Side-chain replacements in a nanobody designed against Filamin-A

The target is Filamin-A from Platyhelminthes, possibly a single domain of it: MVTGPQRSMGYSQADAVTCSGAGLTQAYIGATNSFTVNAQNAGNDVLYVGVSGPVVPCEEVNIKHLGDNLFGVQYSVRDRGRHYIMVKWGETHIPGSPFIVDVI

The starting binder is a nanobody, numbered sequentially rather than by an antibody scheme: QVQLVESGGGLVQVGGSLRLSCVVSGSSVRPLIFGWYRQAPGKRREMVADITIDGRTYYAGSVKGRFTISRDNAKKTSYLQMNNVKPEDTGVYYCRLLSDDDYWGQGTQVTVSS

Backbone model:
Amino acid sequence: MVTGPQRSMGYSQADAVTCSGAGLTQAYIGATNSFTVNAQNAGNDVLYVGVSGPVVPCEEVNIKHLGDNLFGVQYSVRDRGRHYIMVKWGETHIPGSPFIVDVI
Amino acid sequence: QVQLVESGGGLVQVGGSLRLSCVVSGSSVRPLIFGWYRQAPGKRREMVADITIDGRTYYAGSVKGRFTISRDNAKKTSYLQMNNVKPEDTGVYYCRLLSDDDYWGQGTQVTVSS
């Protein structure tokens, strides 16, 4: 929800977003890889998640809003090798993004 | 407006060398990751190499030891040095930039001939 002067009071603070979960450090072909995004203290904005692999630059990602600016993220990968997980709050990468995940 | 301009493609003999360049122009985008991809006729586009803003690199197994990716952060430029090229290196090479958004260049042709 955004009110008044759009950014002066309803802060979109990507620096306040945190992520956790095994899918930020390890991912496996044929598995549902997952992590959680916590934007409870980051104001109001839109979560963007992209997963890019060494063959397929745009992997399939599903985002589930868990309420209260908590998000569950699930993604699939098809190829072994280096992947990037881009997590943005609005137009700004959150701390640690892009995350590097090497798929075995 | 962000634009990626690739250059340096062309004809090169087997065993030879070629250097590709990708220059970022336009807005004050901060290039987080440069990538080089290639697409041979009838094949899917595949990653060749990438380099993070702090200089860490990754290479596809098929080019490791022969290709070197580098970047000049002051010039917002990435380079792909292709050494000991093989016929299977033939294809269109694309520069990719991950920054605030995901950008692709229009590609430059590399043709390896005997």

All structures and binding outcomes described here are computed predictions, not experimental measurements.

With I33V and R56Y in the first trial, the predicted complex seems far more loosely bound. Beforehand, binder I33 in CDR1 rests against target Y84 and P98, while binder R56 in CDR2 makes no lasting contact. The variant cannot be placed reliably on the target, so neither replacement can be singled out. The starting design remains the running best.

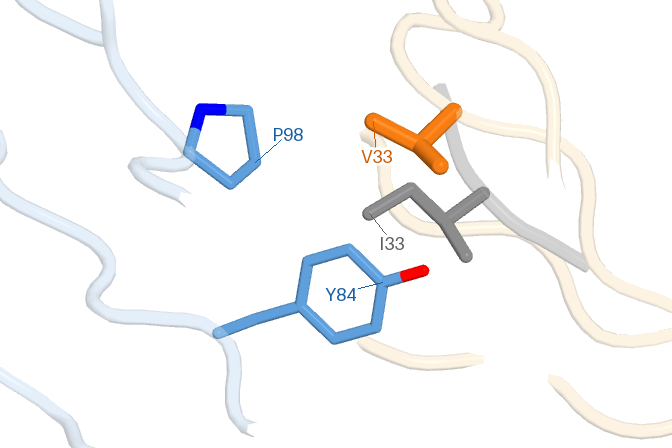
I33V beside target Y84 and P98, with the old side chain gray, the new one orange and target residues blue, as in all close-ups. Only one of the repeated predictions is pictured each time, with dashes for its possible hydrogen bonds; the text follows the consensus of the predictions, so the two can differ.

Were the binder to take on L98I, the predicted result would be an improvement in binding. Leucine at this CDR3 position touches only target M86, whereas isoleucine also reaches target Y84 and P98. The two side chains are isomers, so the gain probably comes from shape, with branching nearer the backbone suiting this largely nonpolar patch. L98I is carried forward.

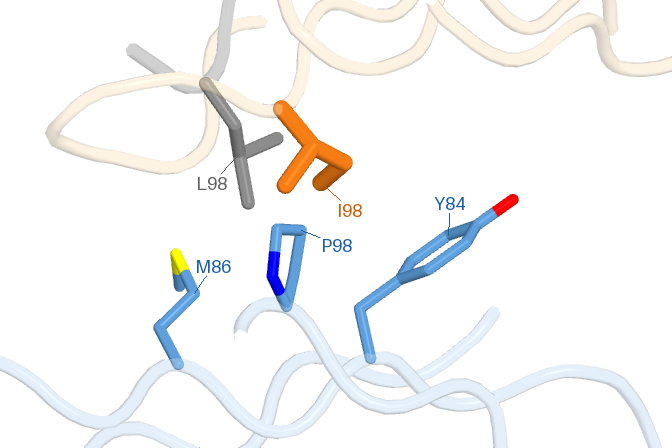
L98I with target Y84, M86 and P98.

The combined I33V and Y58L change seems to hurt predicted binding severely. Binder I33, now lying against target Y84 and I100, keeps only Y84 as valine. In CDR2, leucine meets target R82 as the tyrosine does, but the binder shifts and its framework residue M47 loses contact with R82. Shrinking both side chains may leave too little packing in this setting. The running best is unchanged.

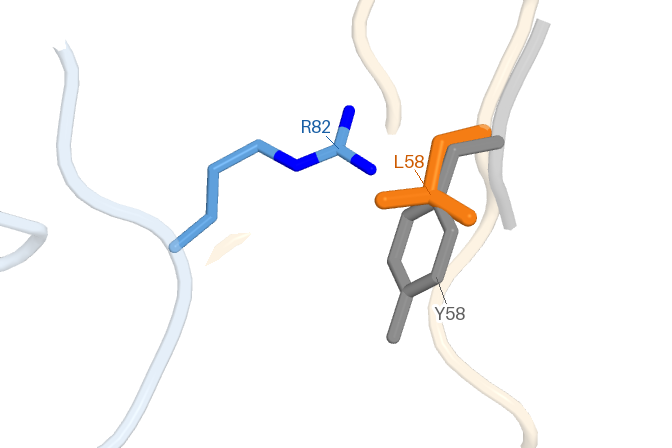
Y58L with target R82.

The D50W and D100Y variant is compared with the running best, and its predicted binding is judged far worse. Binder D50 in CDR2 forms a salt bridge with target R82 and a hydrogen bond to target Y84, and binder D100 in CDR3 makes a backbone hydrogen bond with target K88. No dependable arrangement emerges for the variant. Losing the salt bridge is a plausible cause, though the replacements cannot be separated. Both are dropped.

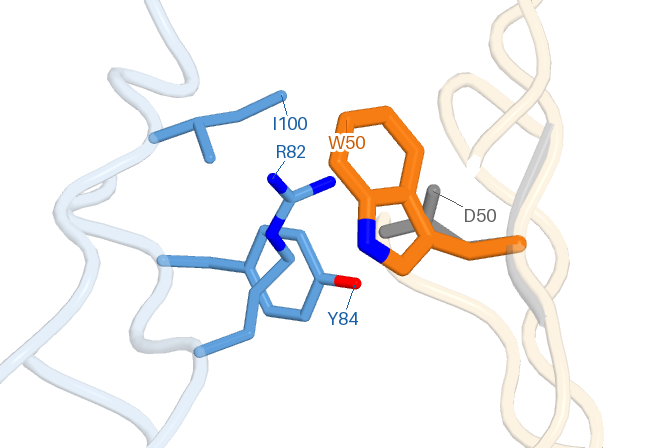
D50W with target R82, Y84 and I100, the variant overlaid on the earlier design's pose.

With R96L and D100W, the modelled complex seems much more loosely bound. In the running best, binder R96 in CDR3 only grazes target S52 and Y84, and binder D100 has its backbone hydrogen bond with target K88. The variant's position on the target is uncertain, and the contacts do not explain the loss. Neither replacement is kept.

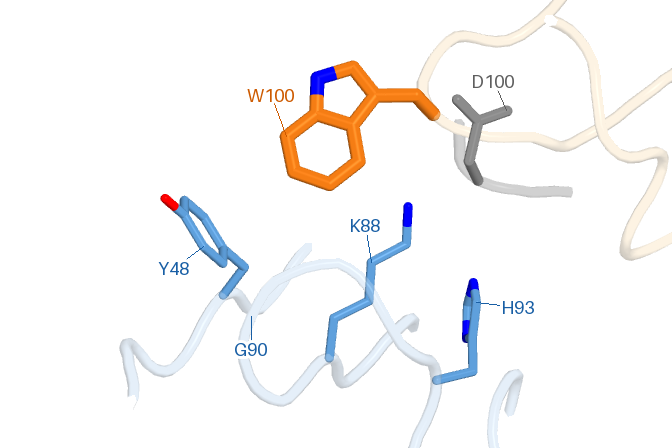
D100W with target Y48, K88, G90 and H93.

Were the binder to take on S99D and D100F, binding would be expected to improve. Binder S99 makes a backbone hydrogen bond with target H93, and aspartate both hydrogen-bonds to that histidine and presses against it. Binder F100 gives up the backbone bond with target K88 but settles against target Y48, V49, G50, M86, K88 and H93. Glycine has no side chain, so G50 probably leaves room for a flat ring among larger neighbours. The binder also moves, bringing its L32 onto target M86, its T52 onto target P98 and its R56 into a hydrogen bond with the P98 backbone. The pair shares the credit and enters the running best.

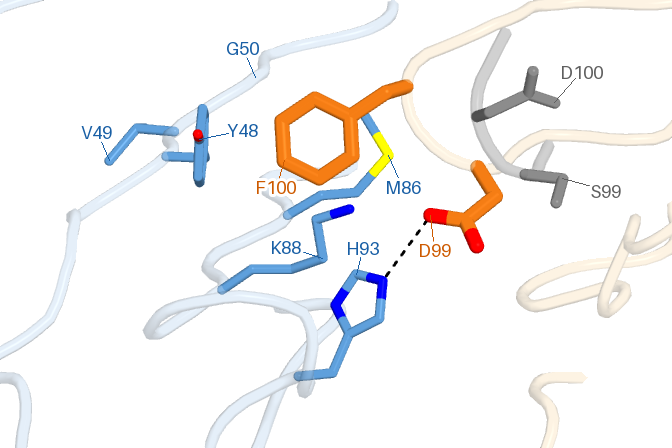
D100F and S99D with target Y48, V49, G50, M86, K88 and H93, the old binder overlaid on the new pose.

The T52S change seems to hurt predicted binding. Threonine at this CDR2 position sits against target P98, which serine only brushes. Serine keeps the hydroxyl but lacks the methyl group, suggesting that the methyl supplies useful nonpolar contact with the proline ring. The binder keeps T52.

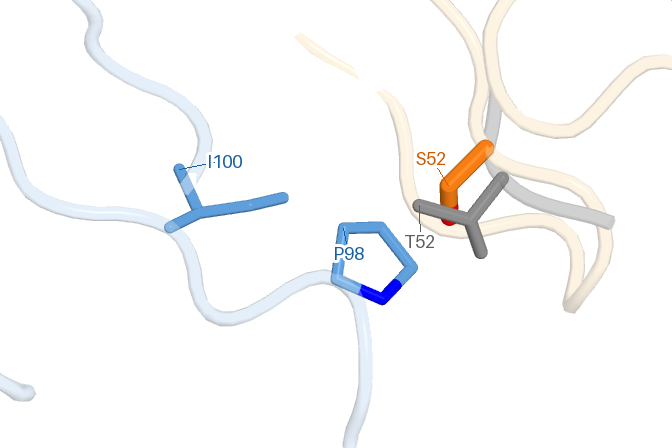
T52S with target P98 and I100.

Set against the running best, the D99Y variant is predicted to bind far worse. Tyrosine still leans on target H93, but the hydrogen bond made by binder D99 disappears. As this is the only replacement, it suggests that a short polar partner serves the histidine better than a bulky ring. D99 stays.

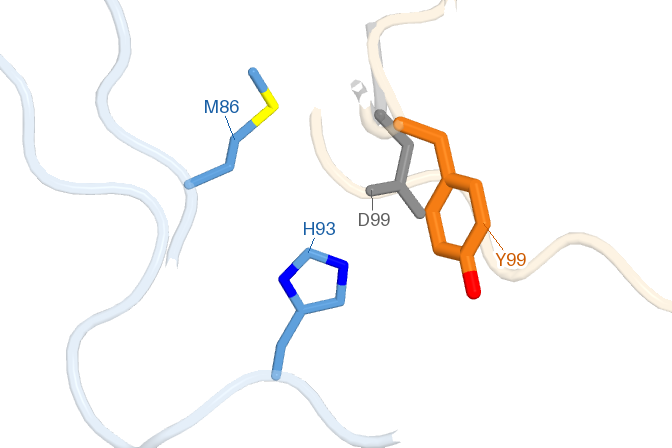
D99Y with target M86 and H93.

With L32W and Y58Q, the predicted complex seems far more loosely bound. Binder L32 in CDR1 contacts target M86, H93 and P98. Tryptophan adds target S97 and a hydrogen bond to H93, but loses M86, and binder F100 parts from H93. Glutamine at binder position 58 keeps the contact with target R82 and adds a hydrogen bond. The new bonds evidently do not compensate, perhaps because tryptophan disturbs the packing around H93. Both replacements are discarded.

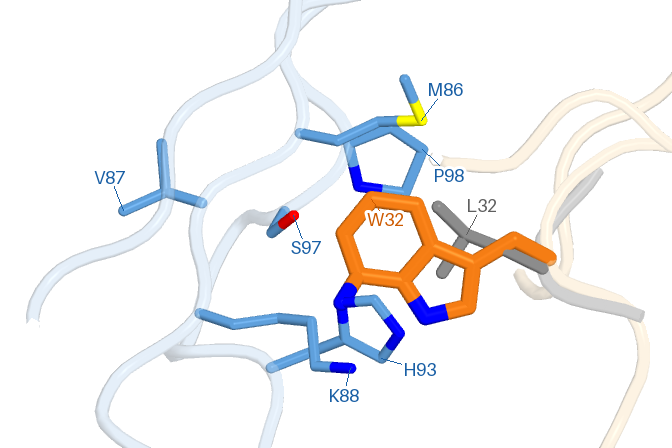
L32W with target M86, V87, K88, H93, S97 and P98.

Were the binder to take on Y58F and F100S, the expected result would be a large loss of binding. The first removes a hydroxyl from the ring lying on target R82, and the second removes the whole ring nestled by target Y48, G50 and M86. The variant has no trustworthy placement. F100S is the more drastic replacement and the likelier cause, but it is not isolated here. The running best stands.

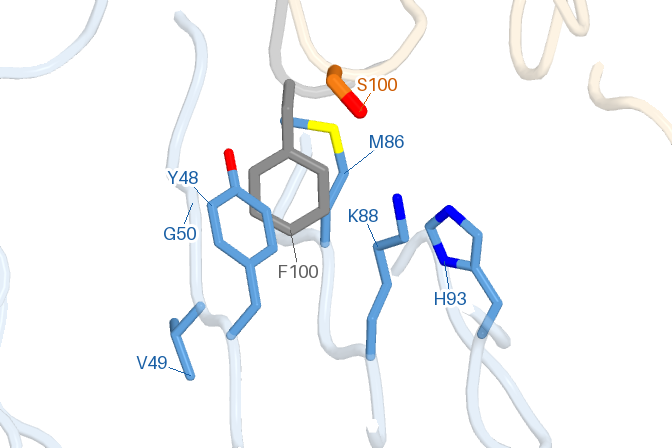
F100S with target Y48, V49, G50, M86, K88 and H93.

The combined I33V and D50E change seems to help predicted binding. Binder V33 retains target Y84 and lets go of target P98. Binder E50 preserves the aspartate's salt bridge with target R82, along with its hydrogen bond and packing with Y84. The contacts offer no clear reason for the gain, although the longer acid may reach its partners more comfortably. Both are carried forward, so I33V, present in two earlier losses, is acceptable in this combination.

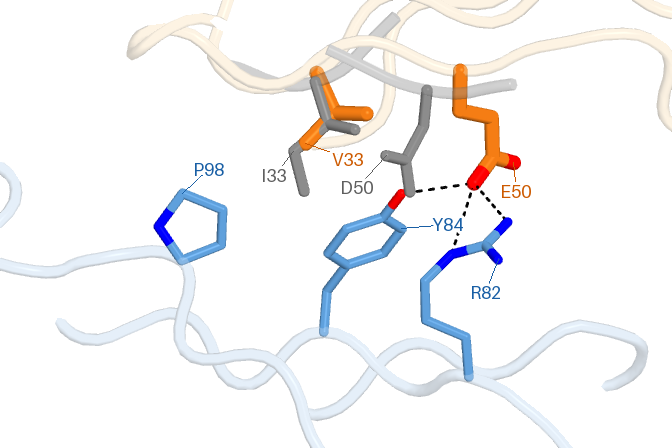
D50E and I33V with target R82, Y84 and P98.

The I53S and Y58L variant is compared with the running best, and its predicted binding is judged better. Binder I53 in CDR2 lightly touches target S97 and P98, and serine skims only S97. Leucine at binder position 58 keeps target R82 but loses the tyrosine's contact with target I100, while binder R96 comes near the similarly charged R82. These contacts do not account for the improvement. Both replacements are kept. V33 and L58, unfavorable together earlier, now coexist in a binder altered elsewhere, which suggests that their effect depends on context.

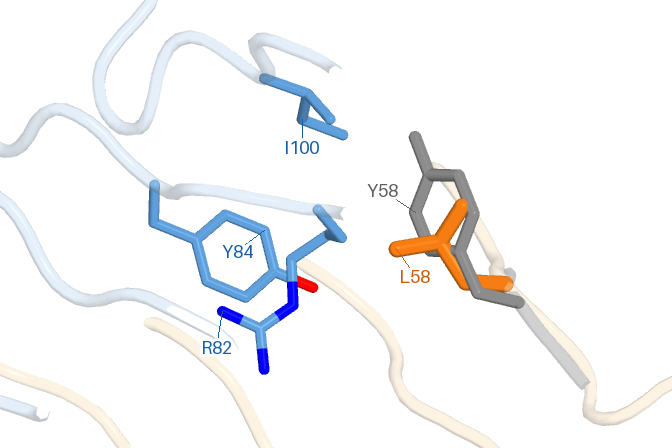
Y58L with target R82, Y84 and I100.

With V33W and D99L, the modelled complex seems much more loosely bound. In the running best, binder V33 touches target Y84 and, once again, P98, and binder D99 hydrogen-bonds to target H93. The variant finds no convincing position. Tryptophan may be too large for the valine's space, and a leucine side chain cannot form a hydrogen bond, so either could be responsible. Neither is kept.

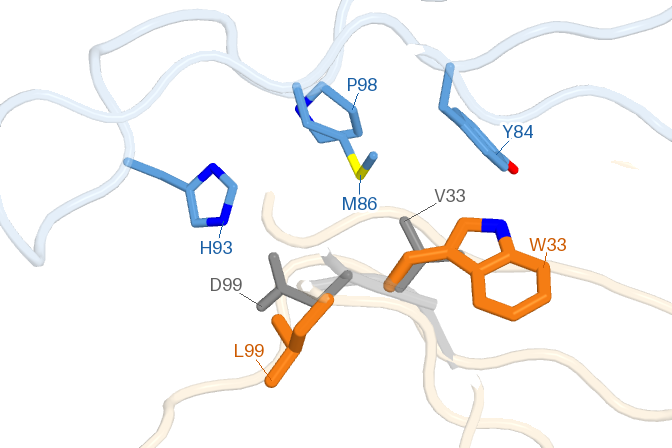
V33W and D99L with target Y84, M86, H93 and P98, the variant overlaid on the earlier design's pose.

Were the binder to take on L58K, the predicted result would be a loss of binding. Lysine lies along target R82 as leucine does, but brings a positive charge next to the arginine's own. Repulsion is the likely explanation, even though binder R96 is no longer close to R82. L58 is retained.

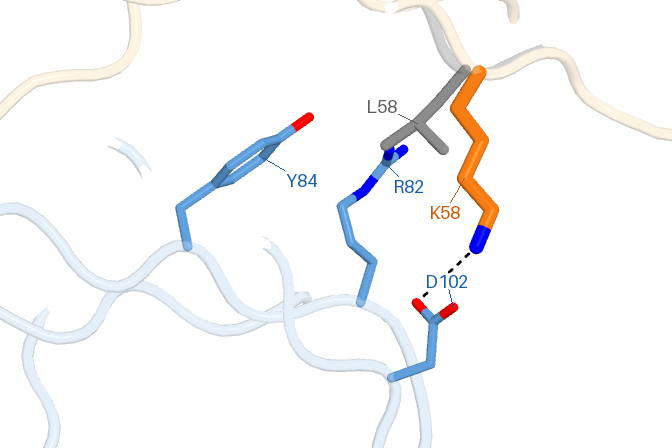
L58K with target R82, Y84 and D102.

The F100D change seems to hurt predicted binding greatly. Restoring the starting aspartate gives a salt bridge and packing with target K88 and a backbone hydrogen bond with target Y48, but forfeits the ring's broad contact surface. The binder shifts, and although its I98 gains target M86, its E50 loses the salt bridge with target R82. This single replacement suggests that the phenylalanine anchors the wider interface. F100 stays.

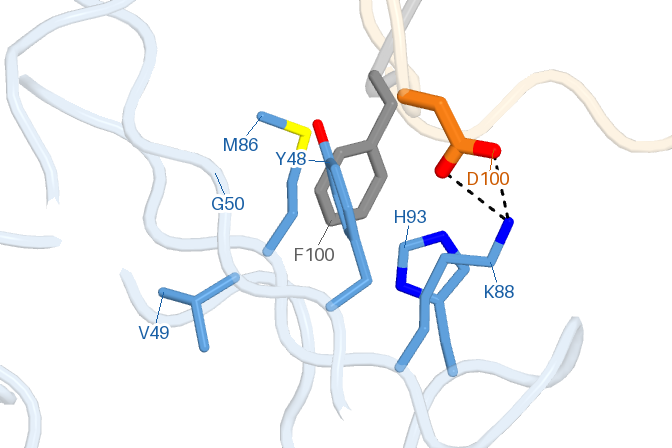
F100D with target Y48, V49, G50, M86, K88 and H93.

Set against the running best, the L32M and D99Y variant is predicted to bind far worse. Binder M32 keeps the leucine's partners and adds target S97. Binder Y99 rests on target H93 but hydrogen-bonds to target K88 instead, and binder F100 loses H93. Gains elsewhere, including binder R96 bonding to the target G53 backbone and binder D102 touching target P57, do not make up the difference. The result agrees with D99Y alone and leaves the effect of L32M unresolved. Both are dropped.

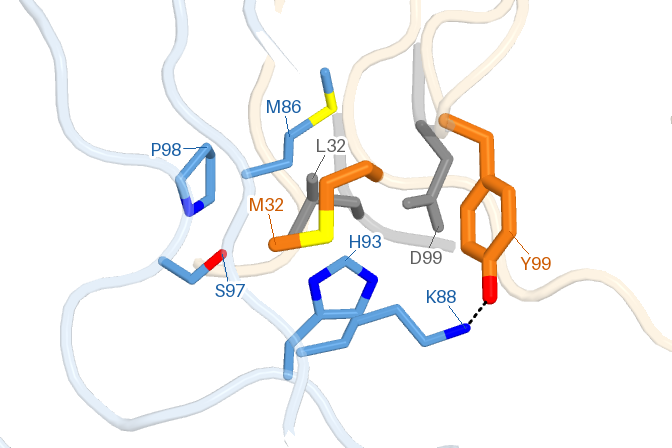
L32M and D99Y with target M86, K88, H93, S97 and P98.

The overall best design carries I33V, D50E, I53S, Y58L, L98I, S99D and D100F. It has a confidently modelled interface and is predicted to bind far better than the starting design.

Its sequence is: QVQLVESGGGLVQVGGSLRLSCVVSGSSVRPLVFGWYRQAPGKRREMVAEITSDGRTLYAGSVKGRFTISRDNAKKTSYLQMNNVKPEDTGVYYCRLIDFDDYWGQGTQVTVSS

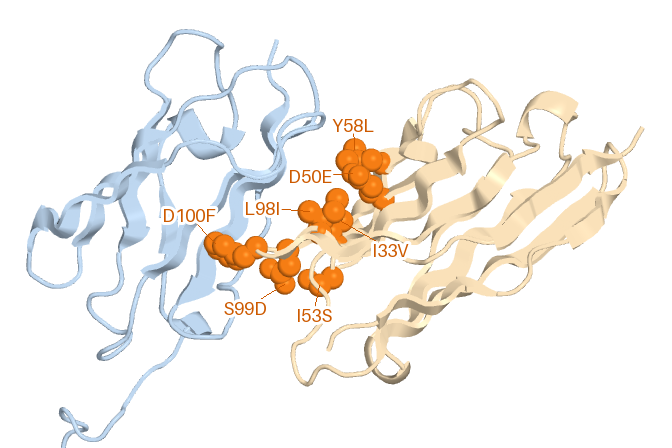
The final complex, with the target pale blue, the binder pale orange and side chains that differ from the start as orange spheres.

The predictions favor phenylalanine at binder position 100, covering target Y48, V49, G50, M86, K88 and H93, and aspartate at 99 to hydrogen-bond with H93. Across target Y84, M86 and P98, they favor modest aliphatic side chains, namely binder L32, V33 and I98, with the methyl of T52 on P98 and R56 bonding to its backbone. Target R82 is best served by an acid at binder position 50, which also bonds to Y84, and an uncharged residue such as leucine at 58.

The predictions disfavor aspartate at binder position 100, tyrosine at 99, serine at 52 and lysine at 58. Tryptophan at 32, 33, 50 or 100 and tyrosine at 100 also accompany large predicted losses, but only in pairs, so those warnings are less certain. An added hydrogen bond or salt bridge appears to be a poor trade for disturbed packing around target M86 and H93.